# Side chain by side chain: a minibinder for AP-4-A phosphorylase

A tryptophan, the only one in the sequence, sits on a strand of our target, AP-4-A phosphorylase from Lactobacillaceae. The site around it takes in a neighboring strand, several loops and one face of a helix. Every structure and binding effect described here is a computed estimate, presumably reasonable but never measured.

The target sequence is: MPQADCIFCHLPQTSIVLENDLAVAFWDIHPVSQGHLLVIPRTHRRYFFDLSEEELLAINRLIQAGKTLIDQQYHPDGYNVGANVGLYGGQTVMHCHLHLIPRYRGDDPNPAGGIRKMLPNGQEFA

The starting binder, 87 residues long, is: SRAETRELIAELREAKANMSFGQKAQLREFRPPGVQPSDEELLRRAKAFYRGIMQARAEGIRVTPFFFLTKAEIDRTIELLEAELAQ

In the starting model, a binder loop lies along a target strand, with its R62 and T64 making backbone hydrogen bonds to target E19 and V17. Binder helix 2 sits near the target's tryptophan, W27, and helix 3 faces target L69 and Q73. Each mutant is a changed binder, built on and compared with the best design so far, the incumbent.

1. Do F49I and I61G together improve, impair or maintain binding? They likely impair it severely. In the incumbent, binder F49 rests against target L69, and binder I61 against target L18 and L62. The mutant cannot be placed reliably on the target, so its contacts are unknown. Glycine removes a hydrophobic side chain and can loosen a loop, a plausible cause, although the two substitutions cannot be separated.

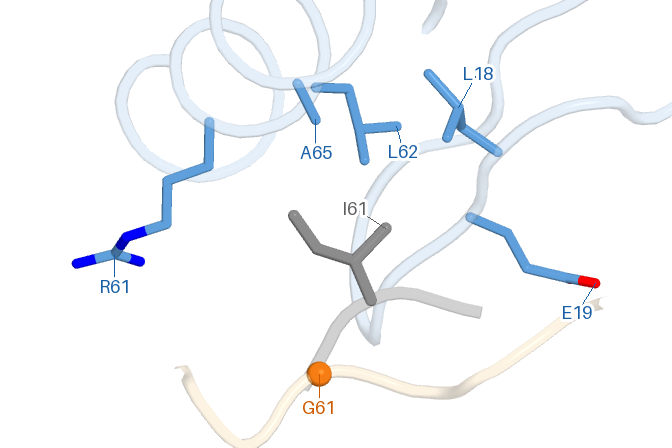
I61G laid onto the earlier design's pose, with the old residue in gray, the new one in orange and target residues, including L18, L62 and A65, in blue. Each close-up shows one of several predicted models, with close polar atoms joined by dashes; the text counts only contacts that most of the models share.

2. Would the A56V and F68N mutant be preferred over the incumbent? Yes, it is predicted to bind better. Binder A56 has no consistent partner, whereas valine reaches A65, T68 and L69 on the target helix, perhaps filling a small hydrophobic gap. Binder N68 keeps the phenylalanine's contact with target Q73 and adds Y74. The whole binder also shifts: its Q26 gains a hydrogen bond to the backbone of target G35, while its F67 leaves target V17 and W27. Neither substitution can take sole credit, and both carry forward.

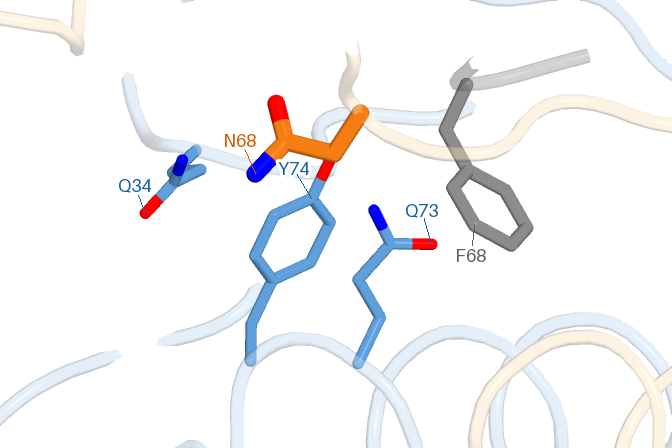
F68N with target Q34, Q73 and Y74.

3. Is the pairing of G22I and I61W harmful or helpful? Harmful, the prediction says. Binder I22 leans on target W27, which glycine only grazes. Binder W61 keeps target L62 and A65 and reaches N20 and R61, but gives up L18. The broad indole ring may fit this leucine patch less well than isoleucine does, though position 22 could share the blame.

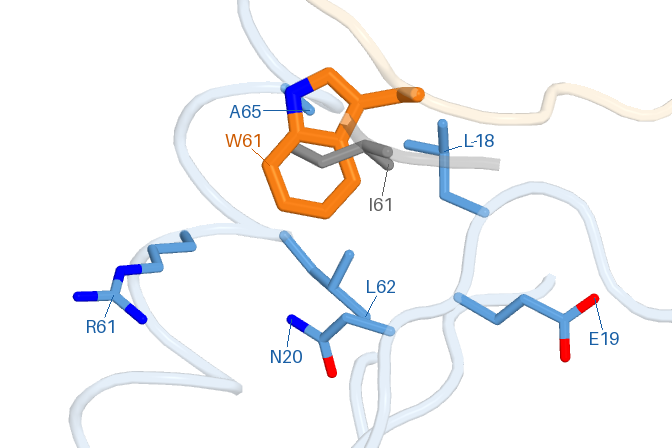
I61W with target L18, N20, R61, L62 and A65.

4. Would F49D with F67W make the binder better? Probably not; it looks worse. Binder position 49 contacts target Q73 before and after, while binder W67 finds target W27 and Y74 where the phenylalanine hardly engages anything. Meanwhile, binder F66 loses its own contact with W27. The new ring may displace its neighbor, or the aspartate may pay for shedding water at the interface.

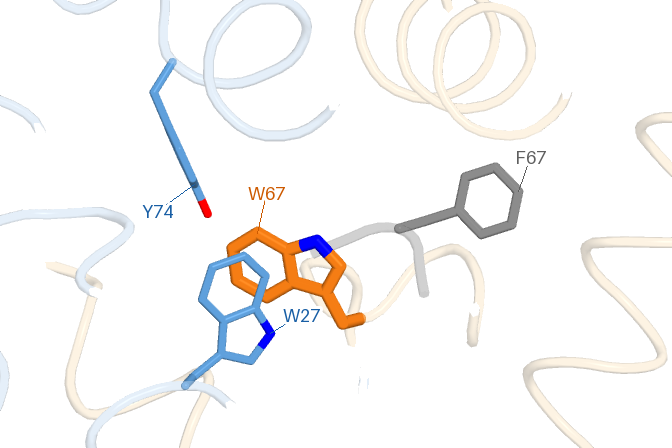
F67W with target W27 and Y74, the old binder laid onto the new pose.

5. Is the I53L and I61K mutant a poorer binder than the incumbent? Yes, it is predicted to be far poorer. Binder I53 only brushes target L69, but binder I61 nestles among target L18, L62 and A65. No trustworthy arrangement emerges for the mutant. A charged lysine would suit that nonpolar patch badly, making it the likelier, though unproven, culprit.

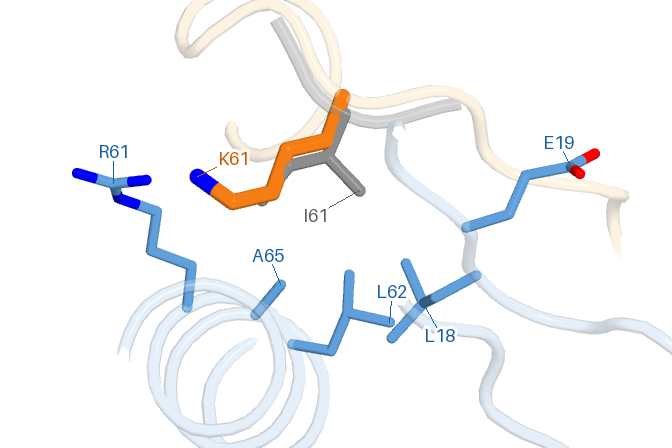
I61K with target L18, E19, L62 and A65.

6. Do F21V and G22D improve, impair or maintain binding? They likely maintain it. Binder position 21 skims target I29 with either side chain. Binder D22 adds a hydrogen bond to target S15, while binder A25 slips off target P31. A surface hydrogen bond competes with water, which may be why it earns little. The incumbent stays.

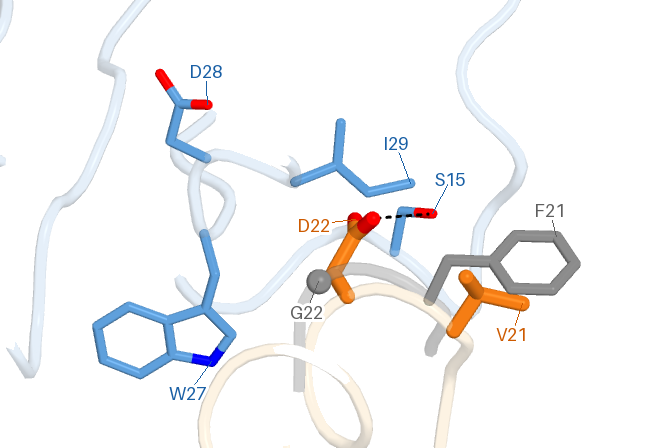
G22D and F21V with target S15, W27, D28 and I29.

7. Would F66T be preferred for engaging the target? Yes, it is expected to bind better. Binder F66 lies against target W27; threonine preserves that contact and adds a hydrogen bond to it. Tryptophan offers both a nonpolar face and a ring NH, so a small side chain with a methyl and a hydroxyl plausibly complements it. F66T joins the incumbent.

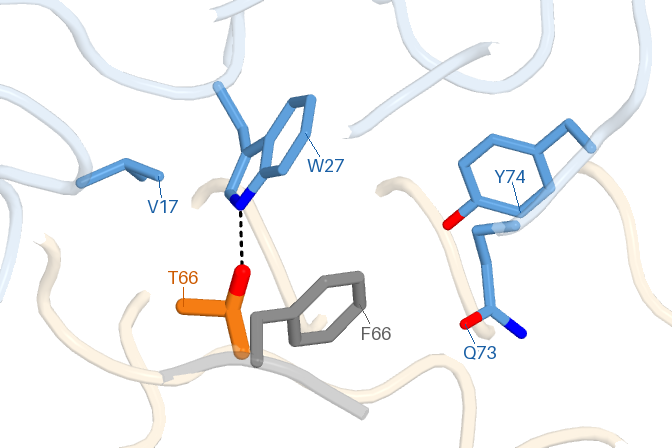
F66T with target V17, W27, Q73 and Y74.

8. Is G22Y with Q26H harmful or helpful? Apparently harmful, as modelled. Binder Y22 spreads over target L11, S15, F26 and I29, where glycine offers almost nothing. Binder H26 retains the glutamine's contacts with target W27, P31 and G35, and adds H36 and a hydrogen bond to the D28 backbone. These richer contacts do not explain the decline.

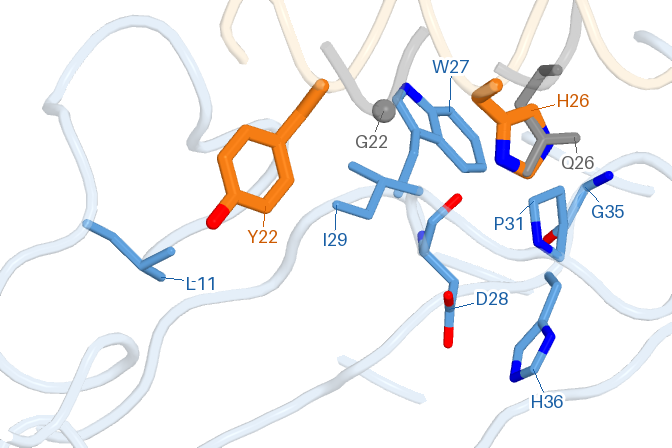
Q26H and G22Y with target L11, W27, D28, I29, P31, G35 and H36.

9. Would F30S and G52F make the binder better? Probably not; it looks much worse. Binder F30 covers the target loop from P31 to Q34, and serine abandons that stretch for target Y74. Binder F52 puts a ring against target L18, A65, T68 and L69, where glycine makes only glancing contact with the helix. Uncovering the loop and crowding the helix could each be costly.

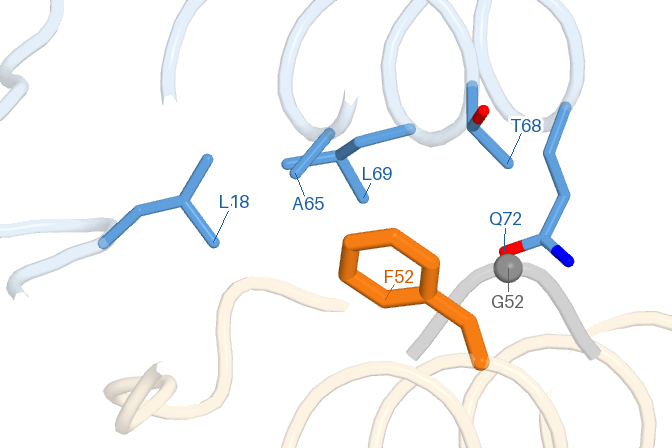
G52F with target L18, A65, T68, L69 and Q72.

10. Is S20G a poorer binder than the incumbent? No, it is predicted to be equivalent. Binder S20 hovers at the edge of target T14, S15 and W27, and glycine stays just within reach of T14. The serine seems to contribute little, and the substitution is not kept.

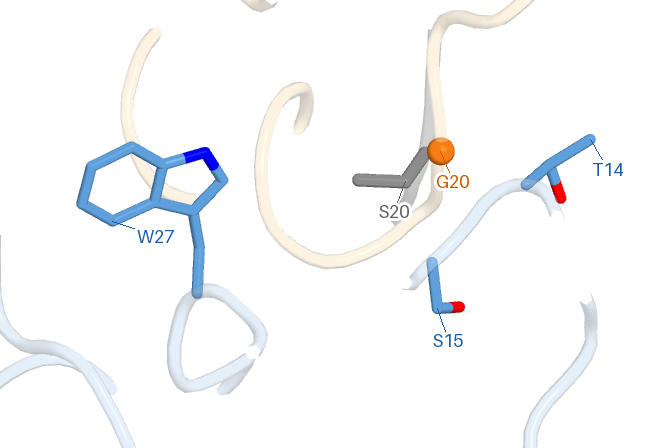
S20G with target T14, S15 and W27.

11. Does G22A improve, impair or maintain binding? It likely maintains it. The added methyl turns faint contacts with target W27 and I29 into firmer ones, but binder A25 loses target I29 and P31. Gains and losses may cancel, and the incumbent keeps its glycine.

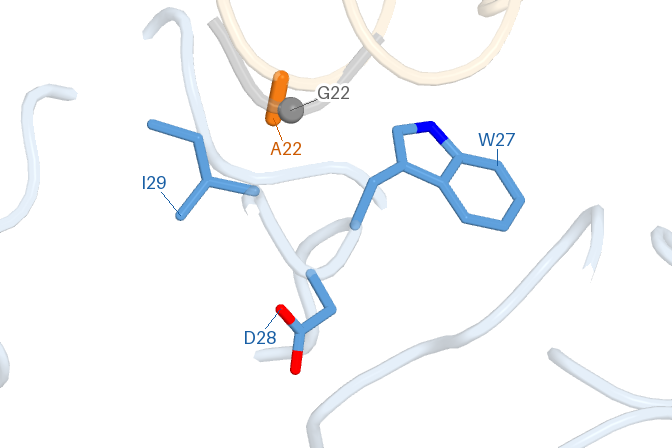
G22A with target W27, D28 and I29.

12. Would A48E be preferred over the incumbent? No; neither is predicted to bind better. Binder A48 scarcely reaches target Q72, while the longer glutamate forms a hydrogen bond with target H75. Pinning down a flexible side chain may cost about what the bond returns, and alanine stays.

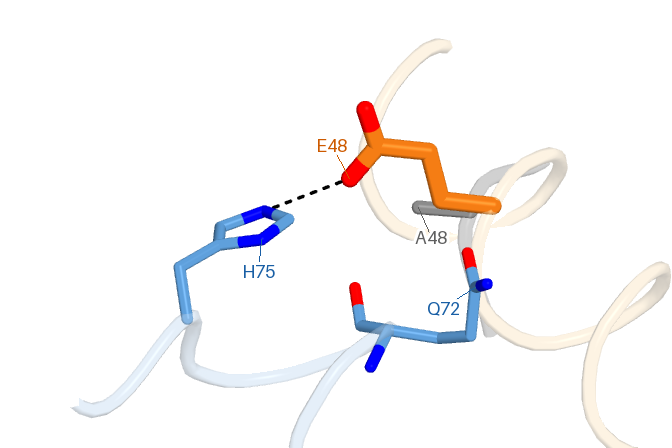
A48E with target Q72 and H75.

13. Is A25G with V56M harmful or helpful? Very harmful, by prediction. Binder G25 loses the alanine's contacts with target I29 and P31, and glycine tends to destabilize helices. Binder M56 meets the same target residues as valine, yet binder Q55 comes off target T68 and binder I61 off target A65. The longer methionine may push its neighbors away, but either substitution could be responsible.

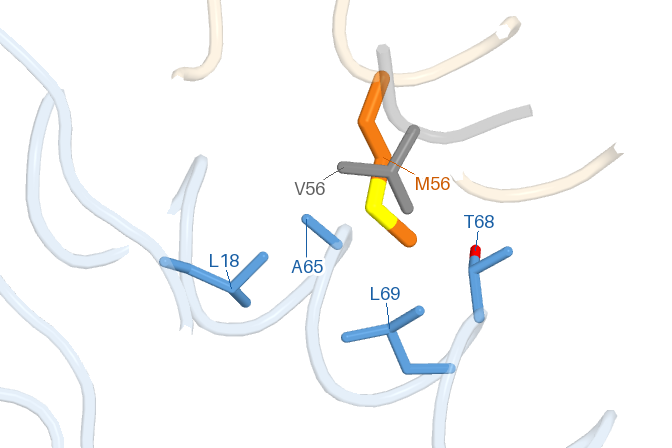
V56M with target L18, A65, T68 and L69.

14. Would A48S make the binder better? Probably not; it looks unchanged. Serine turns a marginal contact with target Q72 into hydrogen bonding with both its backbone and its side chain. As with glutamate here, water may be an equally good partner. The incumbent stands.

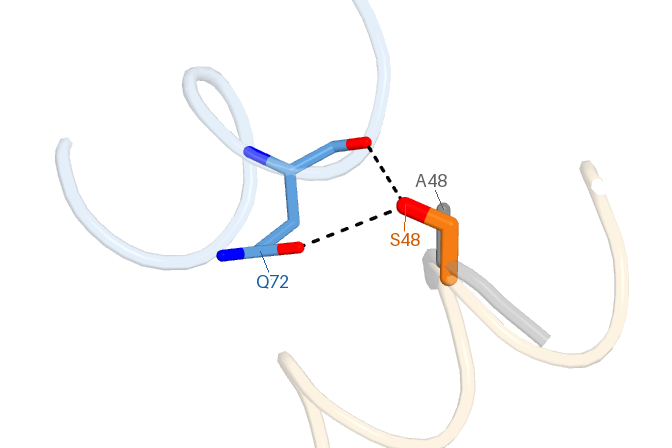
A48S with target Q72.

15. Is G52W a poorer binder than the incumbent? Yes, it is computed to be far poorer. In place of a barely engaged glycine, tryptophan presses on target L18, T68 and L69 and forms a hydrogen bond with T68. In exchange, binder Q55 loses T68, and binder V56 loses T68 and L69. This lone substitution suggests that bulk at position 52 wedges the helices apart, which also fits the mutant containing G52F.

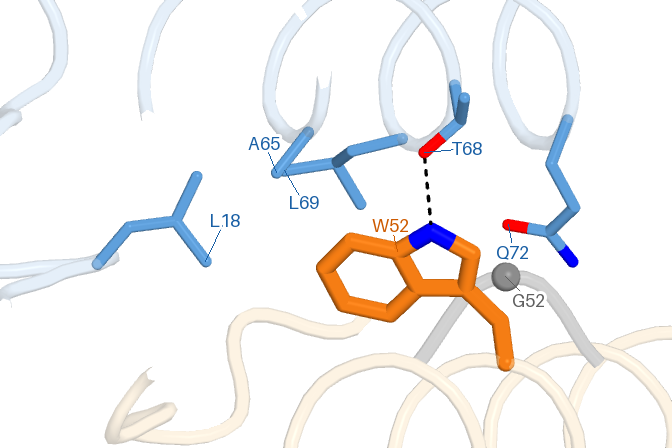
G52W with target L18, A65, T68, L69 and Q72.

16. Do Q26A and V56I improve, impair or maintain binding? They likely impair it. Binder A26 cannot make the glutamine's hydrogen bond to the target G35 backbone, and it loses W27 and most of its hold on P31. Binder I56 keeps the valine's partners and adds target L18, while binder I61 loses target A65. The missing glutamine is an appealing explanation, but crowding at position 56 remains possible.

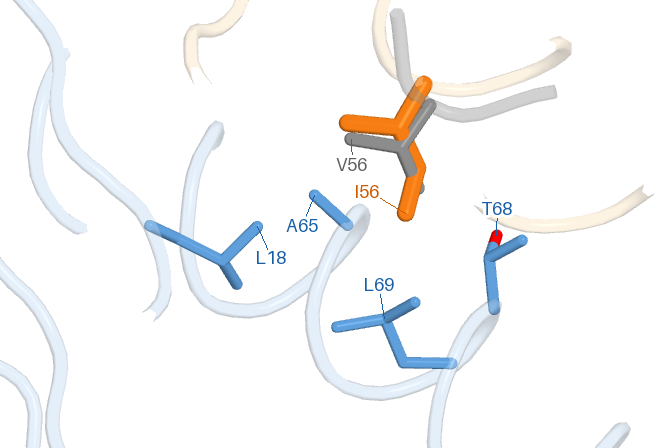
V56I with target L18, A65, T68 and L69.

17. Would the A25E and E29K mutant be preferred for engaging the target? Yes, its modelled binding is better. Binder E25 gives up most of the alanine's contact with target I29 and P31. Binder K29, however, donates a hydrogen bond to the P31 backbone, which the nearly idle glutamate cannot do. Positions 25 and 29 are about a helical turn apart, so their opposite charges might also steady binder helix 2. The substitutions carry forward as a pair.

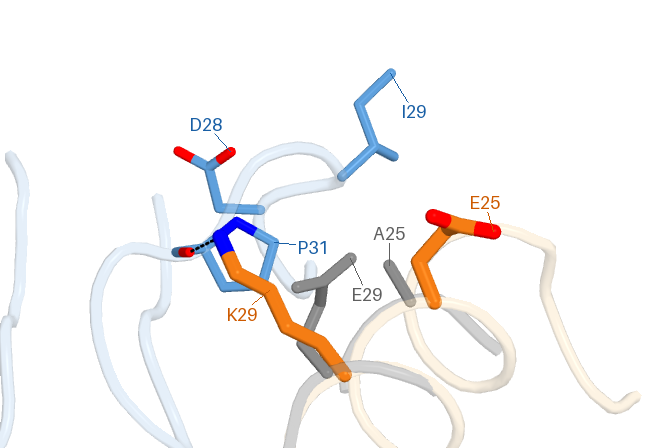
A25E and E29K with target D28, I29 and P31.

18. Is F49G harmful or helpful? Helpful, according to the prediction. Binder F49 sits against target L69 and Q73, whereas glycine merely skirts Q73. Binder N68 loses Q73 too, but hydrogen bonds appear between binder Q23 and target W27, and between binder R44 and target H75. Removing the ring may let the binder settle more comfortably. The poorer mutants with isoleucine or aspartate here each carry a second substitution, so they do not contradict that reading. F49G is kept.

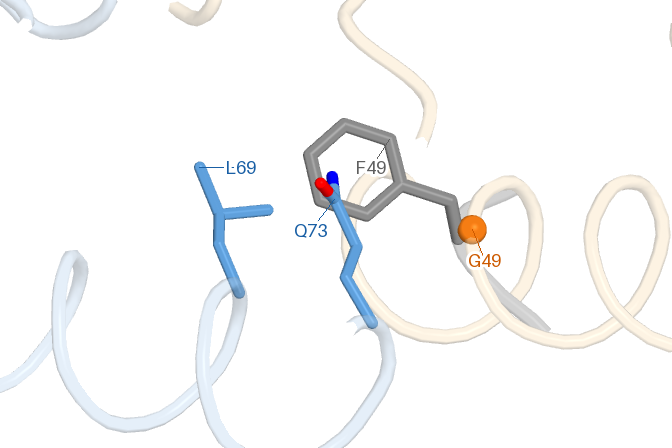
F49G with target L69 and Q73.

The best design overall combines A25E, E29K, F49G, A56V, F66T and F68N. It is predicted to bind far better than the start, with a confidently modelled interface.

Its sequence is: SRAETRELIAELREAKANMSFGQKEQLRKFRPPGVQPSDEELLRRAKAGYRGIMQVRAEGIRVTPTFNLTKAEIDRTIELLEAELAQ

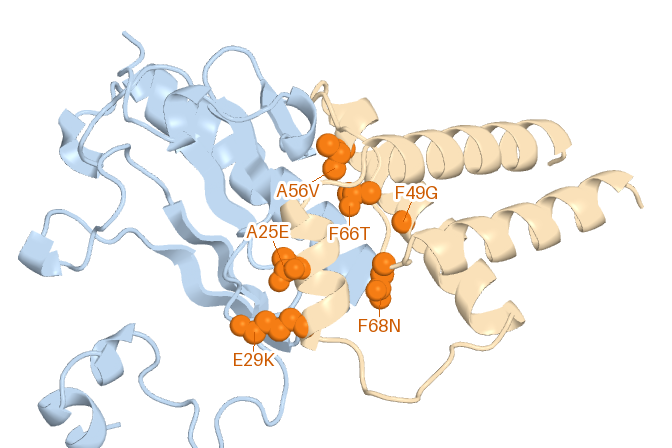
The whole final complex, with the target in pale blue, the binder in pale orange and the side chains that differ from the start as orange spheres.

Against the target helix, the predictions favor a low profile. Binder positions 49 and 52 do best as glycine among the residues tried, each supported by a single substitution. A compact valine at 56 covers target A65, T68 and L69, and isoleucine at 61 fills the patch around target L18 and L62, though the evidence for those two comes from paired substitutions. Next door, binder R62 and T64 pair with the target strand through their backbones, and binder V63 adds nonpolar contact with L18 and L69.

Around target W27 and the loop that follows it, the predictions favor a mix of packing and hydrogen bonding. Threonine beats phenylalanine at binder position 66. In the best design, binder Q23 also bonds to W27, binder Q26 and K29 donate hydrogen bonds to the target loop's backbone, and the ring of binder F30 covers target P31 to Q34.

The predictions argue most clearly against a large ring at binder position 52. More tentatively, they disfavor glycine, lysine or tryptophan at 61, side chains larger than valine at 56, bulky hydrophobic residues at 22, and replacing Q26 or F30. Extra hydrogen bonds from position 48 bring no evident benefit. On this target, the favored side chain is generally one that leaves its neighbors room to make their own contacts.